The binder covers a patch of the target built from three kinds of surface. Neighboring strands offer greasy and aromatic side chains, along with backbone groups that can hydrogen-bond. Beside them runs a helix face carrying both positive and negative charges, and at the far edge lies a loop with a prominent phenylalanine. A good partner must therefore satisfy grease, charge and polar backbone together. The target is an SRPBCC family protein from Arthrobacter, and the binder is a 74-residue minibinder. All structures and binding effects described here were computed; none was measured in an experiment.

Target sequence: MHSFEAEALILAGTPTVWDILTDAGNYAVWESGIVAAHGDMVSGGRIRVQTRERSRKSLSVLVGLSEGKSMTWTYGLPLRLARVVRTFTLTDYSGVTYLAVKEKVTGPLRRLVHKSGPDASEALADFVEAVRFRAELLSFHLDGGVFPAAAPTGTSQRHGRQAPPFTVRSLQQSNFGR

Starting binder sequence: EVESEKLSKDWRIYIDRDEDGEIRVGVGPNTPDFDFDDAPGSQNFDPSDRKKIKKFIRQIRKEVAEEEKAKKKK

Here is the predicted structure of the unmutated complex.
């Protein structure tokens, strides 16, 4: 058995993250690495997922859902020759979501359906980062924040530079709301 | 039940919820043996302080990213 994982803290509530993960029709919008996804996004349903790398062929994925808490994608080869299970888990920390995505890959022919190695973990991390970016953008607008600014304006800080080193202690002292 | 995310080769952000419901957030070395209970720079938040929690996490992310850029100075 081989496993790969990625995780992130997302500054958005679990309903926002869950809606992104379960909205198959919009996967192509938010840089998921998926160019098309459609089907039954319900527990026991099937979706067809087409990735950017394999644009000519879709994967038939069995979906499992525990509403707002976890989602599983299962695919592979028949006769248990290969099986990939990807599990998305959401944990709430007062409006911050911890998203963990883990893949478990089994079977004697597993290498035919899944490249195991540093690229597999990196792909999960890219996916998780894309979810974080989308969710935080949506959550920022819902909180009534300012419009998404371009790069940070250089005029908003006092004559700053890269030089000031940041430490854990300086971060703690700068948190005035303590 | 402490959760964490790798922010860089050297740093990892940590979060948990204690039995009183307070949210604790901190940053520490990205090493397998680091014990979050030993993180002197961690902060505890009332769970109602959602904006403060988010702001602290953003600040951690920003400071780690700036430290990583300084390391890439060749």
């Amino acid at each position: 058995m081989h496993s790969f994982e990625a995780e992130a803290l997302i500054l958005a509530g679990t309903p926002t993250v869950w809606d992104i993960l379960t909205d198959a029709g919009n996967y192509a919008v938010w840089e998921s690495g998926i160019v098309a996804a459609h089907g039954d996004m319900v527990s026991g349903g099937r979706i067809r997922v087409q990735t950017r790398e394999r644009s000519r062929k879709s994967l038939s994925v069995l979906v499992g859902l525990s509403e707002g808490k976890s989602m599983t994608w299962t695919y592979g080869l028949p006769l248990r020759l290969a099986r990939v299970v990807r599990t998305f888990t959401l944990t709430d920390y007062s409006g911050v979501t911890y998203l963990a995505v883990k893949e478990k890959v089994t079977g004697p022919l597993r290498r035919l359906v899944h490249k195991s190695g540093p690229d597999a973990s990196e792909a999960l991390a890219d996916f998780v980062e894309a979810v974080r970016f989308r969710a935080e953008l949506l959550s920022f607008h819902l909180d009534g924040g300012v419009f998404p600014a371009a790069a940070p304006t250089g005029t908003s800080q006092r004559h700053g530079r890269q030089a000031p080193p940041f430490t854990v202690r300086s971060l703690q002292q700068s948190n005035f709301g303590r | 039940e402490v959760e964490s995310e790798k922010l860089s080769k050297d740093w990892r952000i940590y979060i948990d919820r204690d039995e009183d419901g307070e949210i604790r957030v901190g940053v520490g070395p990205n090493t397998p043996d680091f014990d979050f209970d030993d993180a002197p720079g961690s902060q505890n938040f009332d769970p109602s302080d959602r904006k403060k929690i988010k702001k602290f996490i953003r600040q951690i992310r920003k400071e780690v990213a700036e430290e990583e850029k300084a390391k890439k100075k060749k």

In the starting model, binder E5 paired with target R132 and hydrogen-bonded to the backbone of L9. Binder R61 paired with target E136 and also reached the L9 backbone. Binder I13 and I15 rested on target L9, I15 also touched Y93, and binder E63 lay against target F166. Each trial below changed the running best, and its mutations were carried forward only if the prediction improved.

## Trial 1: D16E and E67Y

The mutations D16E, on strand 2, and E67Y, on helix 1, were together predicted to be beneficial, and both were carried forward. Binder E67 had made no lasting contact. Y67 lay against target V168 and Q172 and hydrogen-bonded to Q172. Position 16 only grazed target Y93 before and after. A likely reason is that tyrosine offered both an aromatic surface and a polar group where glutamate had found no partner.

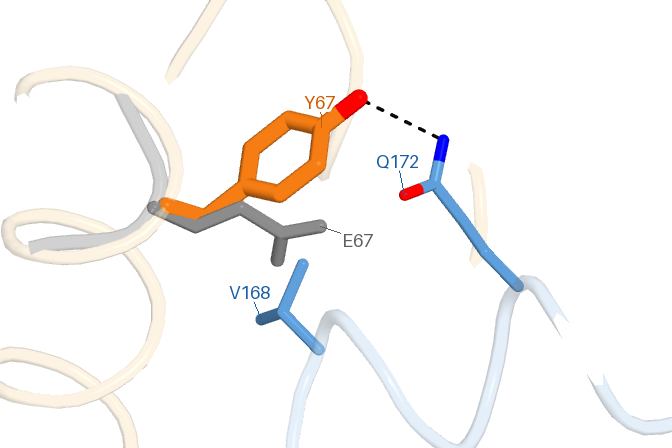
Binder E67Y near target V168 and Q172, with the old side chain in gray, the new one in orange and the target in blue; the old binder is laid onto the new pose. Here and below, any dashes link polar atoms that lie close in one sampled model; only those that persist from model to model count as bonds in the text.

## Trial 2: E5I, R50K and R61K

With E5I on strand 1 and R50K and R61K on helix 1, the variant was far less likely to bind, by the model. The running best stayed. Binder E5 had hydrogen-bonded to the L9 backbone, R50 had touched target S94, and R61 had combined a salt bridge to E136 with contacts to L9, L11 and R132. The variant could not be placed with confidence, so its new contacts are unknown. Isoleucine cannot replace glutamate's charge or side-chain hydrogen bond, which may have contributed.

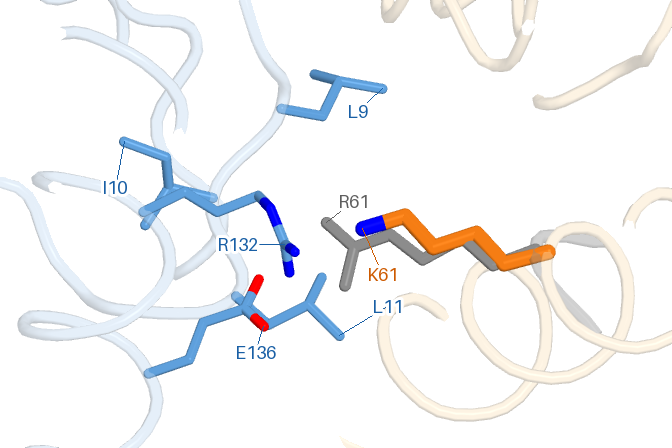
Binder R61K near target L9, L11, R132 and E136, with the variant laid onto the earlier design's pose.

## Trial 3: S4M, P29M and Q43V

This trial combined S4M on strand 1, P29M on strand 3 and Q43V on strand 4. The modelled interface deteriorated severely, and the mutations were dropped. Only S4 had held a lasting contact, a hydrogen bond from its own backbone to target Y98. No trustworthy arrangement emerged for the variant. Since that bond did not use the serine side chain, the earlier contacts do not explain the size of the loss.

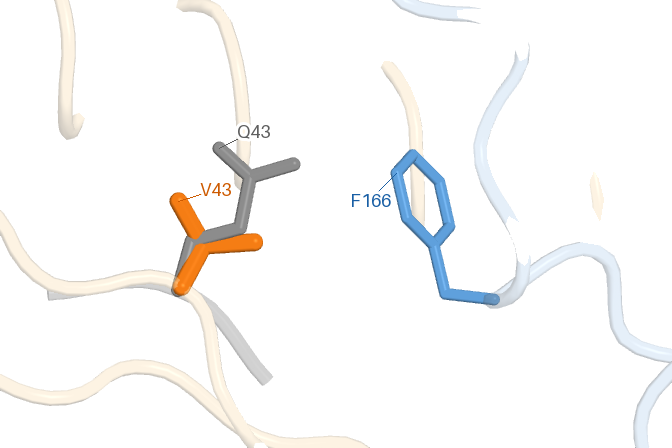
Binder Q43V near target F166, with the variant laid onto the earlier design's pose.

## Trial 4: I15A, R50Y and R61Y

I15A on strand 2, with R50Y and R61Y on helix 1, was predicted to be strongly deleterious, leaving the running best unchanged. Binder I15 had filled space against target L9 and Y93, R50 had rested on S94, and R61 had bridged to E136. The model gave no dependable placement afterward. Alanine is smaller than isoleucine, and tyrosine lacks arginine's positive charge, so lost packing and lost pairing are both plausible causes.

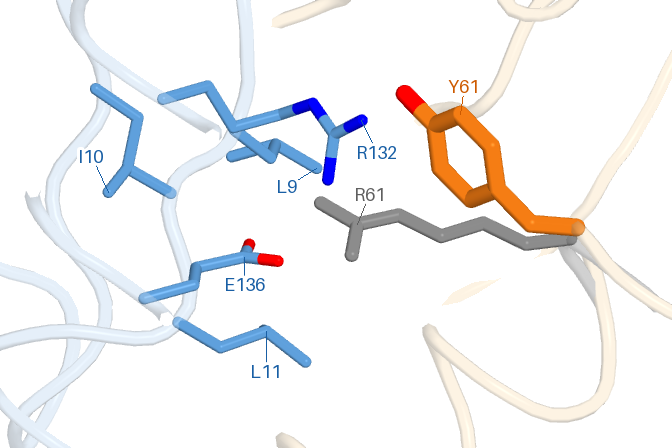
Binder R61Y near target L9, L11, R132 and E136, with the variant laid onto the earlier design's pose.

## Trial 5: E5R, R50W and F56M

The mutations were E5R on strand 1 and R50W and F56M on helix 1. By the model, this variant was far less likely to bind, and none of them was kept. Binder E5 had touched target E7 and A8 and bonded to the L9 backbone, R50 had met S94, and F56 had lain on F166. No reliable new pose was available. E5R reversed a charge in the neighborhood of target R132, a probable source of repulsion, though the other two changes may also have mattered.

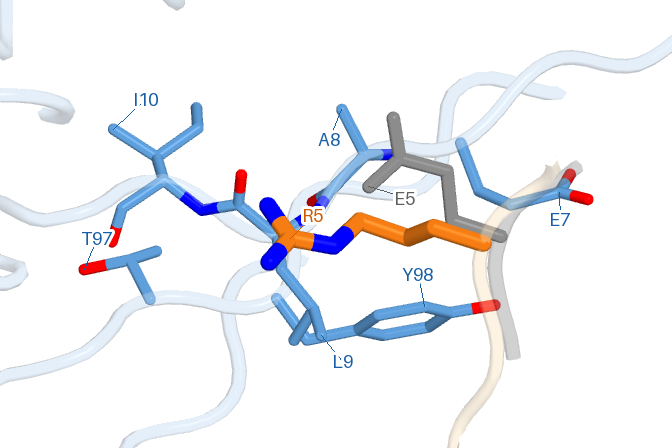
Binder E5R near target E7, A8, L9 and Y98, with the variant laid onto the earlier design's pose.

## Trial 6: E3H, K6R and G41T

E3H and K6R, both on strand 1, joined G41T on strand 4. The modelled interface improved, and all three mutations entered the running best. Binder H3 touched target T91 and Y98 and hydrogen-bonded to Y93, where E3 had only packed against Y93 and Y98. T41 gained firm contact with F166, while R6 lost a faint touch on E7. The binder also shifted, giving up the S4 backbone bond to Y98. Histidine's aromatic, polar ring probably suited the tyrosines, but the three effects were not separated.

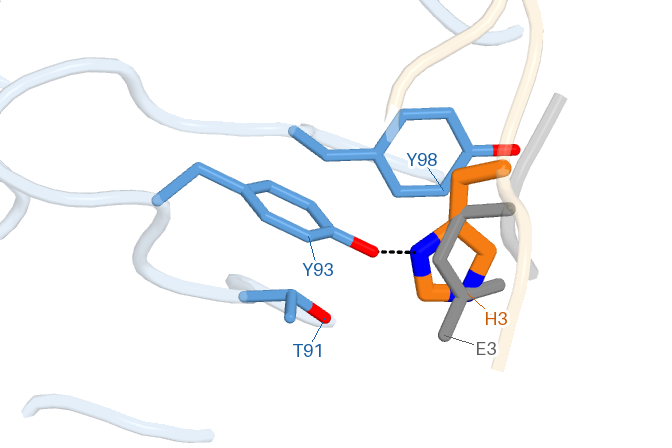
Binder E3H near target T91, Y93 and Y98.

## Trial 7: R17K, F56R and K74R

R17K on strand 2, F56R on helix 1 and K74R in the tail were together predicted to be strongly deleterious. The running best stood. Binder R17 had lightly touched target D92, Y93 and S94, F56 had packed against V168, and K74 had touched nothing steadily. The variant's position was too uncertain to read. F56R put a charge where an aromatic ring had met a greasy valine, a likely mismatch.

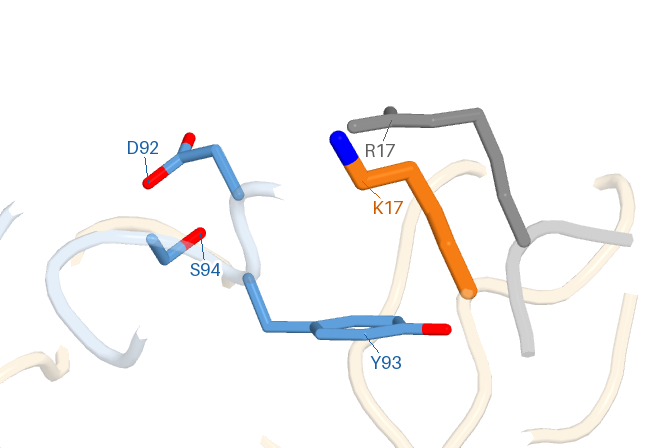
Binder R17K near target D92, Y93 and S94.

## Trial 8: W11Y and K74Q

For W11Y on strand 2 and K74Q in the tail, the prediction was neutral, so the running best was retained. In this pose, binder W11 had no lasting contact, whereas Y11 lay against target F166. Position 74 stayed free of the target. Tyrosine kept an aromatic ring near the loop, which may be why the swap was tolerated, but the added contact brought no predicted gain.

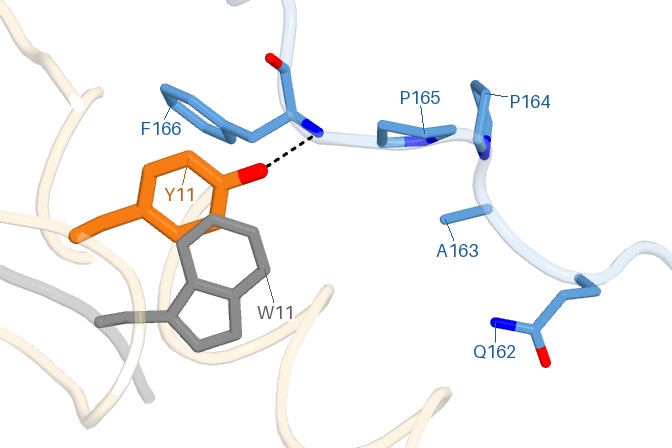
Binder W11Y near target P164, P165 and F166.

## Trial 9: S4N, E5D and I15V

S4N and E5D on strand 1, with I15V on strand 2, made the design far less likely to bind, by the model; the mutations were discarded. Binder D5 still bonded to the L9 backbone and packed on A8 and L9, but the salt bridge from E5 to target R132 was gone. V15 kept its contacts with L9 and Y93, N4 changed little, and the pose shifted. Aspartate's shorter side chain may have cost the charge pairing, although all three mutations came together.

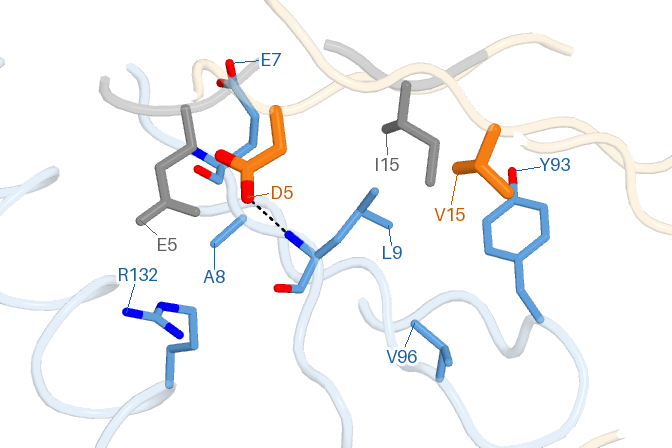
Binder E5D and I15V near target A8, L9, Y93 and R132.

## Trial 10: E5P, K54R and E66L

E5P on strand 1 was tried with K54R and E66L on helix 1. The result was predicted to be strongly deleterious and was not carried forward. Binder P5 packed on target E7, A8 and Y98 but lost both the L9 backbone bond and the R132 salt bridge. R54 kept its contact with L11 and gained polar links to S139 and D143; position 66 remained free. Proline has neither a charge nor a polar side chain, so the losses at position 5 may have outweighed the gains at 54.

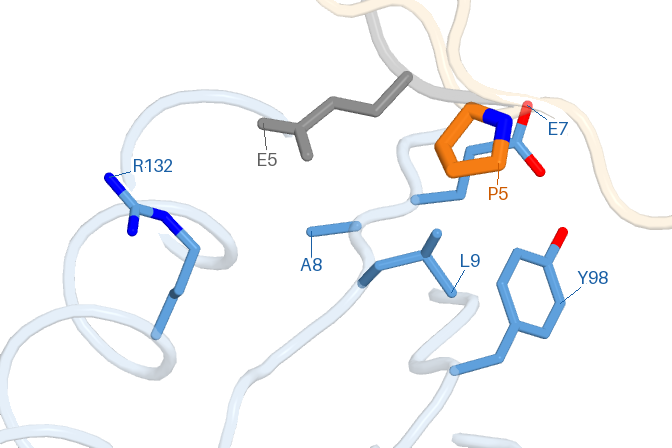
Binder E5P near target E7, A8, L9, Y98 and R132.

## Trial 11: Q59E and Y67W

The helix 1 mutations Q59E and Y67W were predicted to be neutral together, and the running best did not change. Both Y67 and W67 packed against target P165, while E59 made only faint contact with R169 and S170. The pose moved somewhat. One aromatic ring replaced another against a proline, which plausibly explains the small effect.

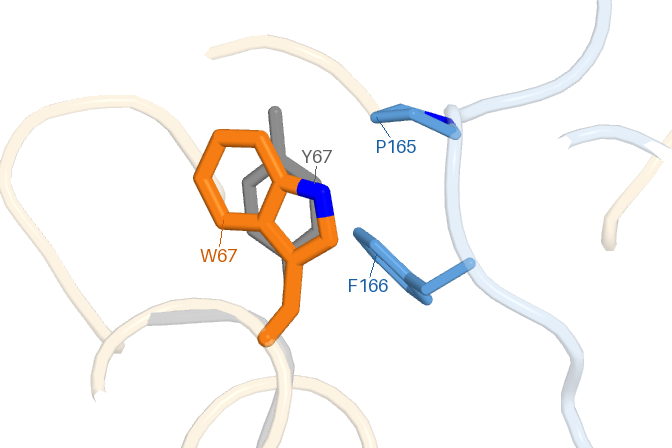
Binder Y67W near target P165 and F166, with the old binder laid onto the new pose.

## Trial 12: I13V and R17I

I13V and R17I, both on strand 2, were together predicted to be deleterious, and neither was kept. Binder V13 still rested on target L9. I17 packed on Y93, where R17 had only brushed D92, Y93 and S94. The shifted pose even added contacts from H3 to Y93 and from E5 to L9. Contact gains therefore do not explain the decline; isoleucine's inability to hydrogen-bond near the exposed D92 backbone is one possible factor.

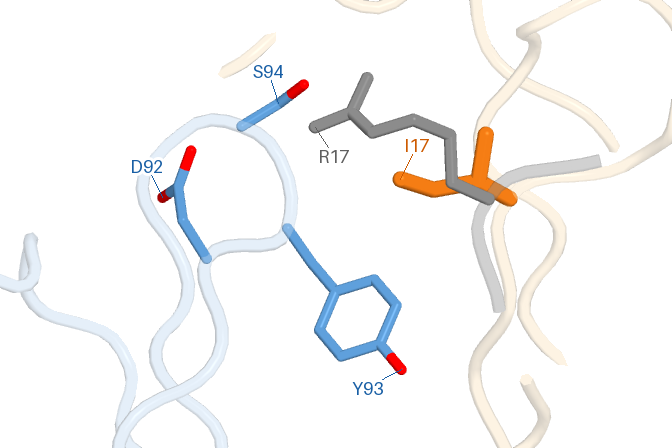
Binder R17I near target D92, Y93 and S94.

## Trial 13: R17H, V27G and R58F

R17H on strand 2, V27G on strand 3 and R58F on helix 1 made the design more likely to bind, by the model. All three were carried forward. Binder H17 hydrogen-bonded to the D92 backbone and packed on target Y93. F58 moved from L11 to P148, while G27 gave up most of V27's contact with F166. Elsewhere, P40 gained contact with F166, E63 bonded to its backbone, and the S4 backbone bond to Y98 returned. Histidine's mix of ring and polarity probably helped, but the trial cannot apportion the gain.

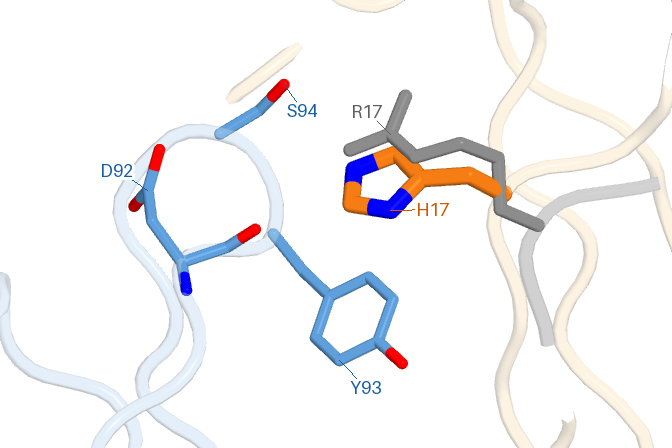
Binder R17H near target D92, Y93 and S94.

## Trial 14: W11F, I13A and D38K

With W11F and I13A on strand 2 and D38K in a loop, the modelled interface deteriorated, and the running best was kept. Binder W11 had packed on target P165 and F166, but F11 held no lasting contact. A13 only grazed L9, and position 38 stayed clear of the target. H3 and E5 gained packing, while the S4 backbone bond and F58's contact with P148 disappeared. Smaller side chains at 11 and 13 probably left less greasy surface in contact.

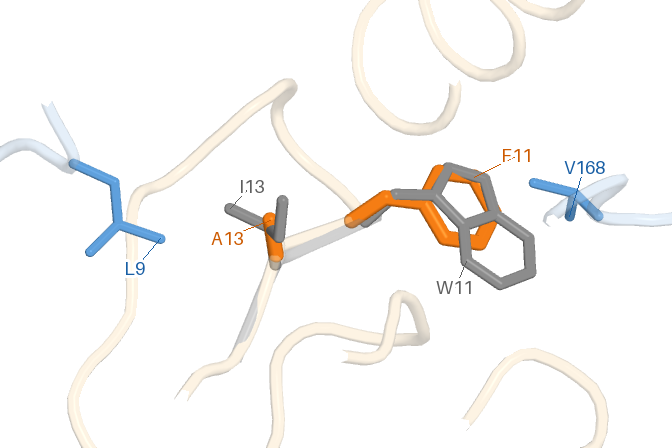
Binder W11F and I13A near target L9 and V168, with the old binder laid onto the new pose.

## Trial 15: D20R, I23K and Y67L

D20R in a loop, I23K on strand 3 and Y67L on helix 1 were predicted to be strongly deleterious together, and all were set aside. Binder I23 had packed on target Y93 and S94, Y67 had covered A163, P164 and P165, and D20 had lacked steady contact. No firm pose could be assigned to the variant. Leucine removed the aromatic ring beside the prolines, and lysine placed a charge where isoleucine had packed; either could have hurt.

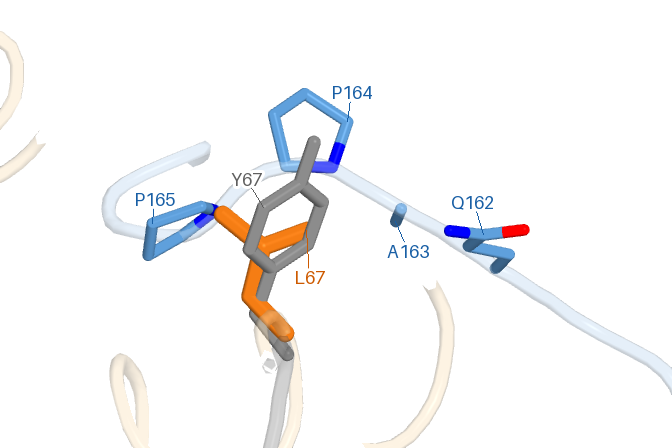
Binder Y67L near target A163, P164 and P165, with the variant laid onto the earlier design's pose.

## Trial 16: H3F, P40K and T41V

H3F on strand 1, P40K in a loop and T41V on strand 4 left the design far less likely to bind, by the model. The running best remained. Binder F3 packed on target T91, Y93 and Y98 but lost H3's hydrogen bond to Y93. K40 and V41 still touched F166, V41 added L171, and K54 and F58 reached F147 in the shifted pose. Phenylalanine cannot make histidine's polar link, yet that single loss hardly accounts for so large a drop.

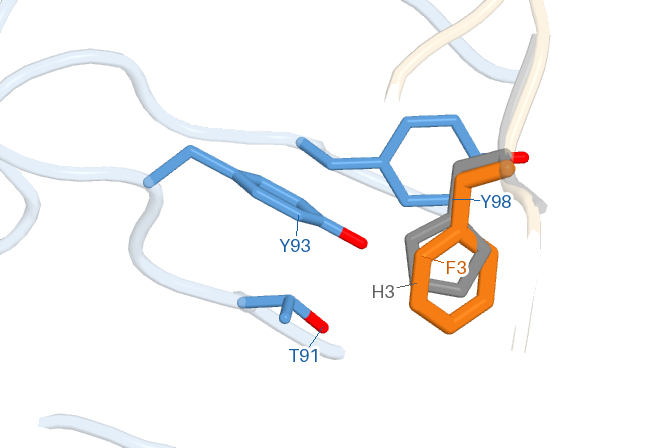
Binder H3F near target T91, Y93 and Y98.

## Trial 17: R50K, K62E and Y67H

Three helix 1 mutations, R50K, K62E and Y67H, were predicted to be neutral overall, so the running best carried on. Binder K50 kept the contact with target S94. H67 retained P165 but not A163 or P164, and E62 lost a faint touch on A151. W11 and P40 gained P164, and T41 bonded to the V168 backbone, while E63 lost its bond to the F166 backbone. These gains and losses may have balanced, with an aromatic ring still at position 67.

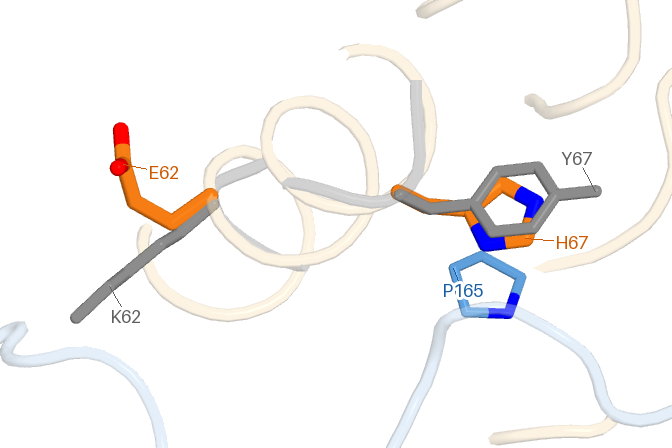
Binder Y67H and K62E near target P165, with the old binder laid onto the new pose.

## Trial 18: I13V and P40L

I13V on strand 2 and P40L in a loop were together predicted to be strongly deleterious, and neither was adopted. Binder I13 had packed on target L9 and P40 on F166. The variant had no confidently modelled position. Valine and leucine are both greasy, so a simple loss of polarity or charge cannot be blamed, and the earlier contacts do not reveal the cause.

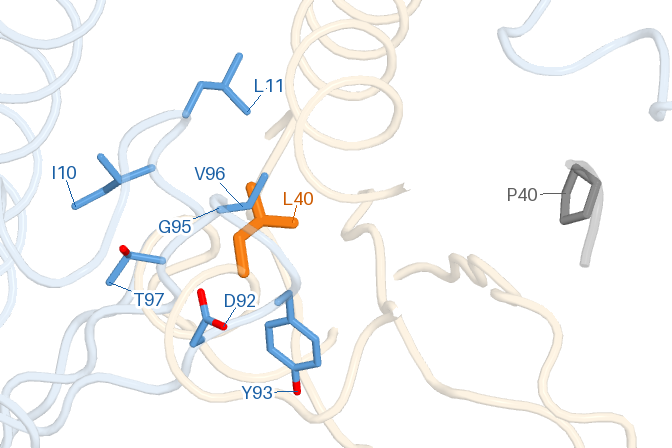
Binder P40L near target L11, Y93 and V96, with the variant laid onto the earlier design's pose.

## The best design and what the target favors

The overall best was the design from trial 13, which also carried the mutations from trials 1 and 6. It was predicted to be far better than the start.

Final binder sequence: EVHSERLSKDWRIYIEHDEDGEIRVGGGPNTPDFDFDDAPTSQNFDPSDRKKIKKFIFQIRKEVAEYEKAKKKK

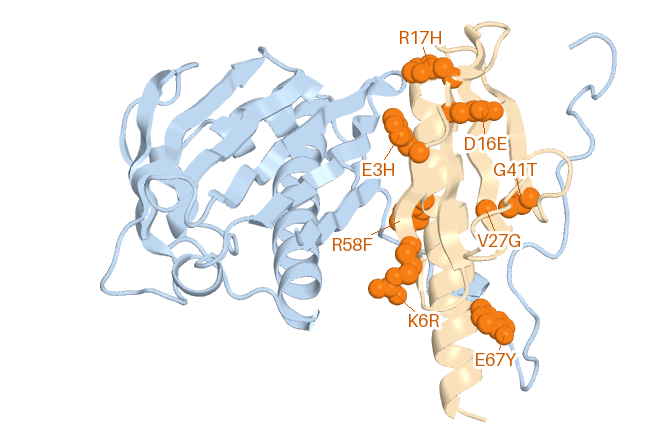
The whole final complex, with the target in pale blue, the binder in pale orange and the side chains that differ from the start as orange spheres.

The predictions favor a glutamate at binder position 5, where it can pair with target R132 and bond to the L9 backbone. Isoleucine, arginine, aspartate and proline all appeared there in strongly deleterious trials, though always with other mutations. Arginine at 61 deserves similar caution: it joins L9, L11 and E136, and both lysine and tyrosine appeared there only in failing combinations.

Against the target's strands, histidine at 3 and 17 combines ring contact with hydrogen bonding to Y93 and the D92 backbone. Both arrived in beneficial groups, so their separate shares are unknown. Isoleucine at 13 and 15 fits greasy L9; smaller replacements appeared only in losing trials, even when valine kept the contact.

Toward the proline-rich loop and F166, an aromatic residue at 67 is favored: tyrosine entered with a gain, tryptophan and histidine were tolerated, and leucine appeared in a poor combination. Tryptophan at 11 can cover P165 and F166; tyrosine was tolerated there, while phenylalanine lost contact in a deleterious trial. Threonine at 41 and proline at 40 also belong to the best predicted arrangement.

The predictions advise against disturbing the charge pairs at 5 and 61, trimming the greasy contacts on L9, or placing charge where 23 and 56 pack. They also warn against counting contacts alone, since several variants gained some and still fared worse. Mutations tested together leave their individual effects open.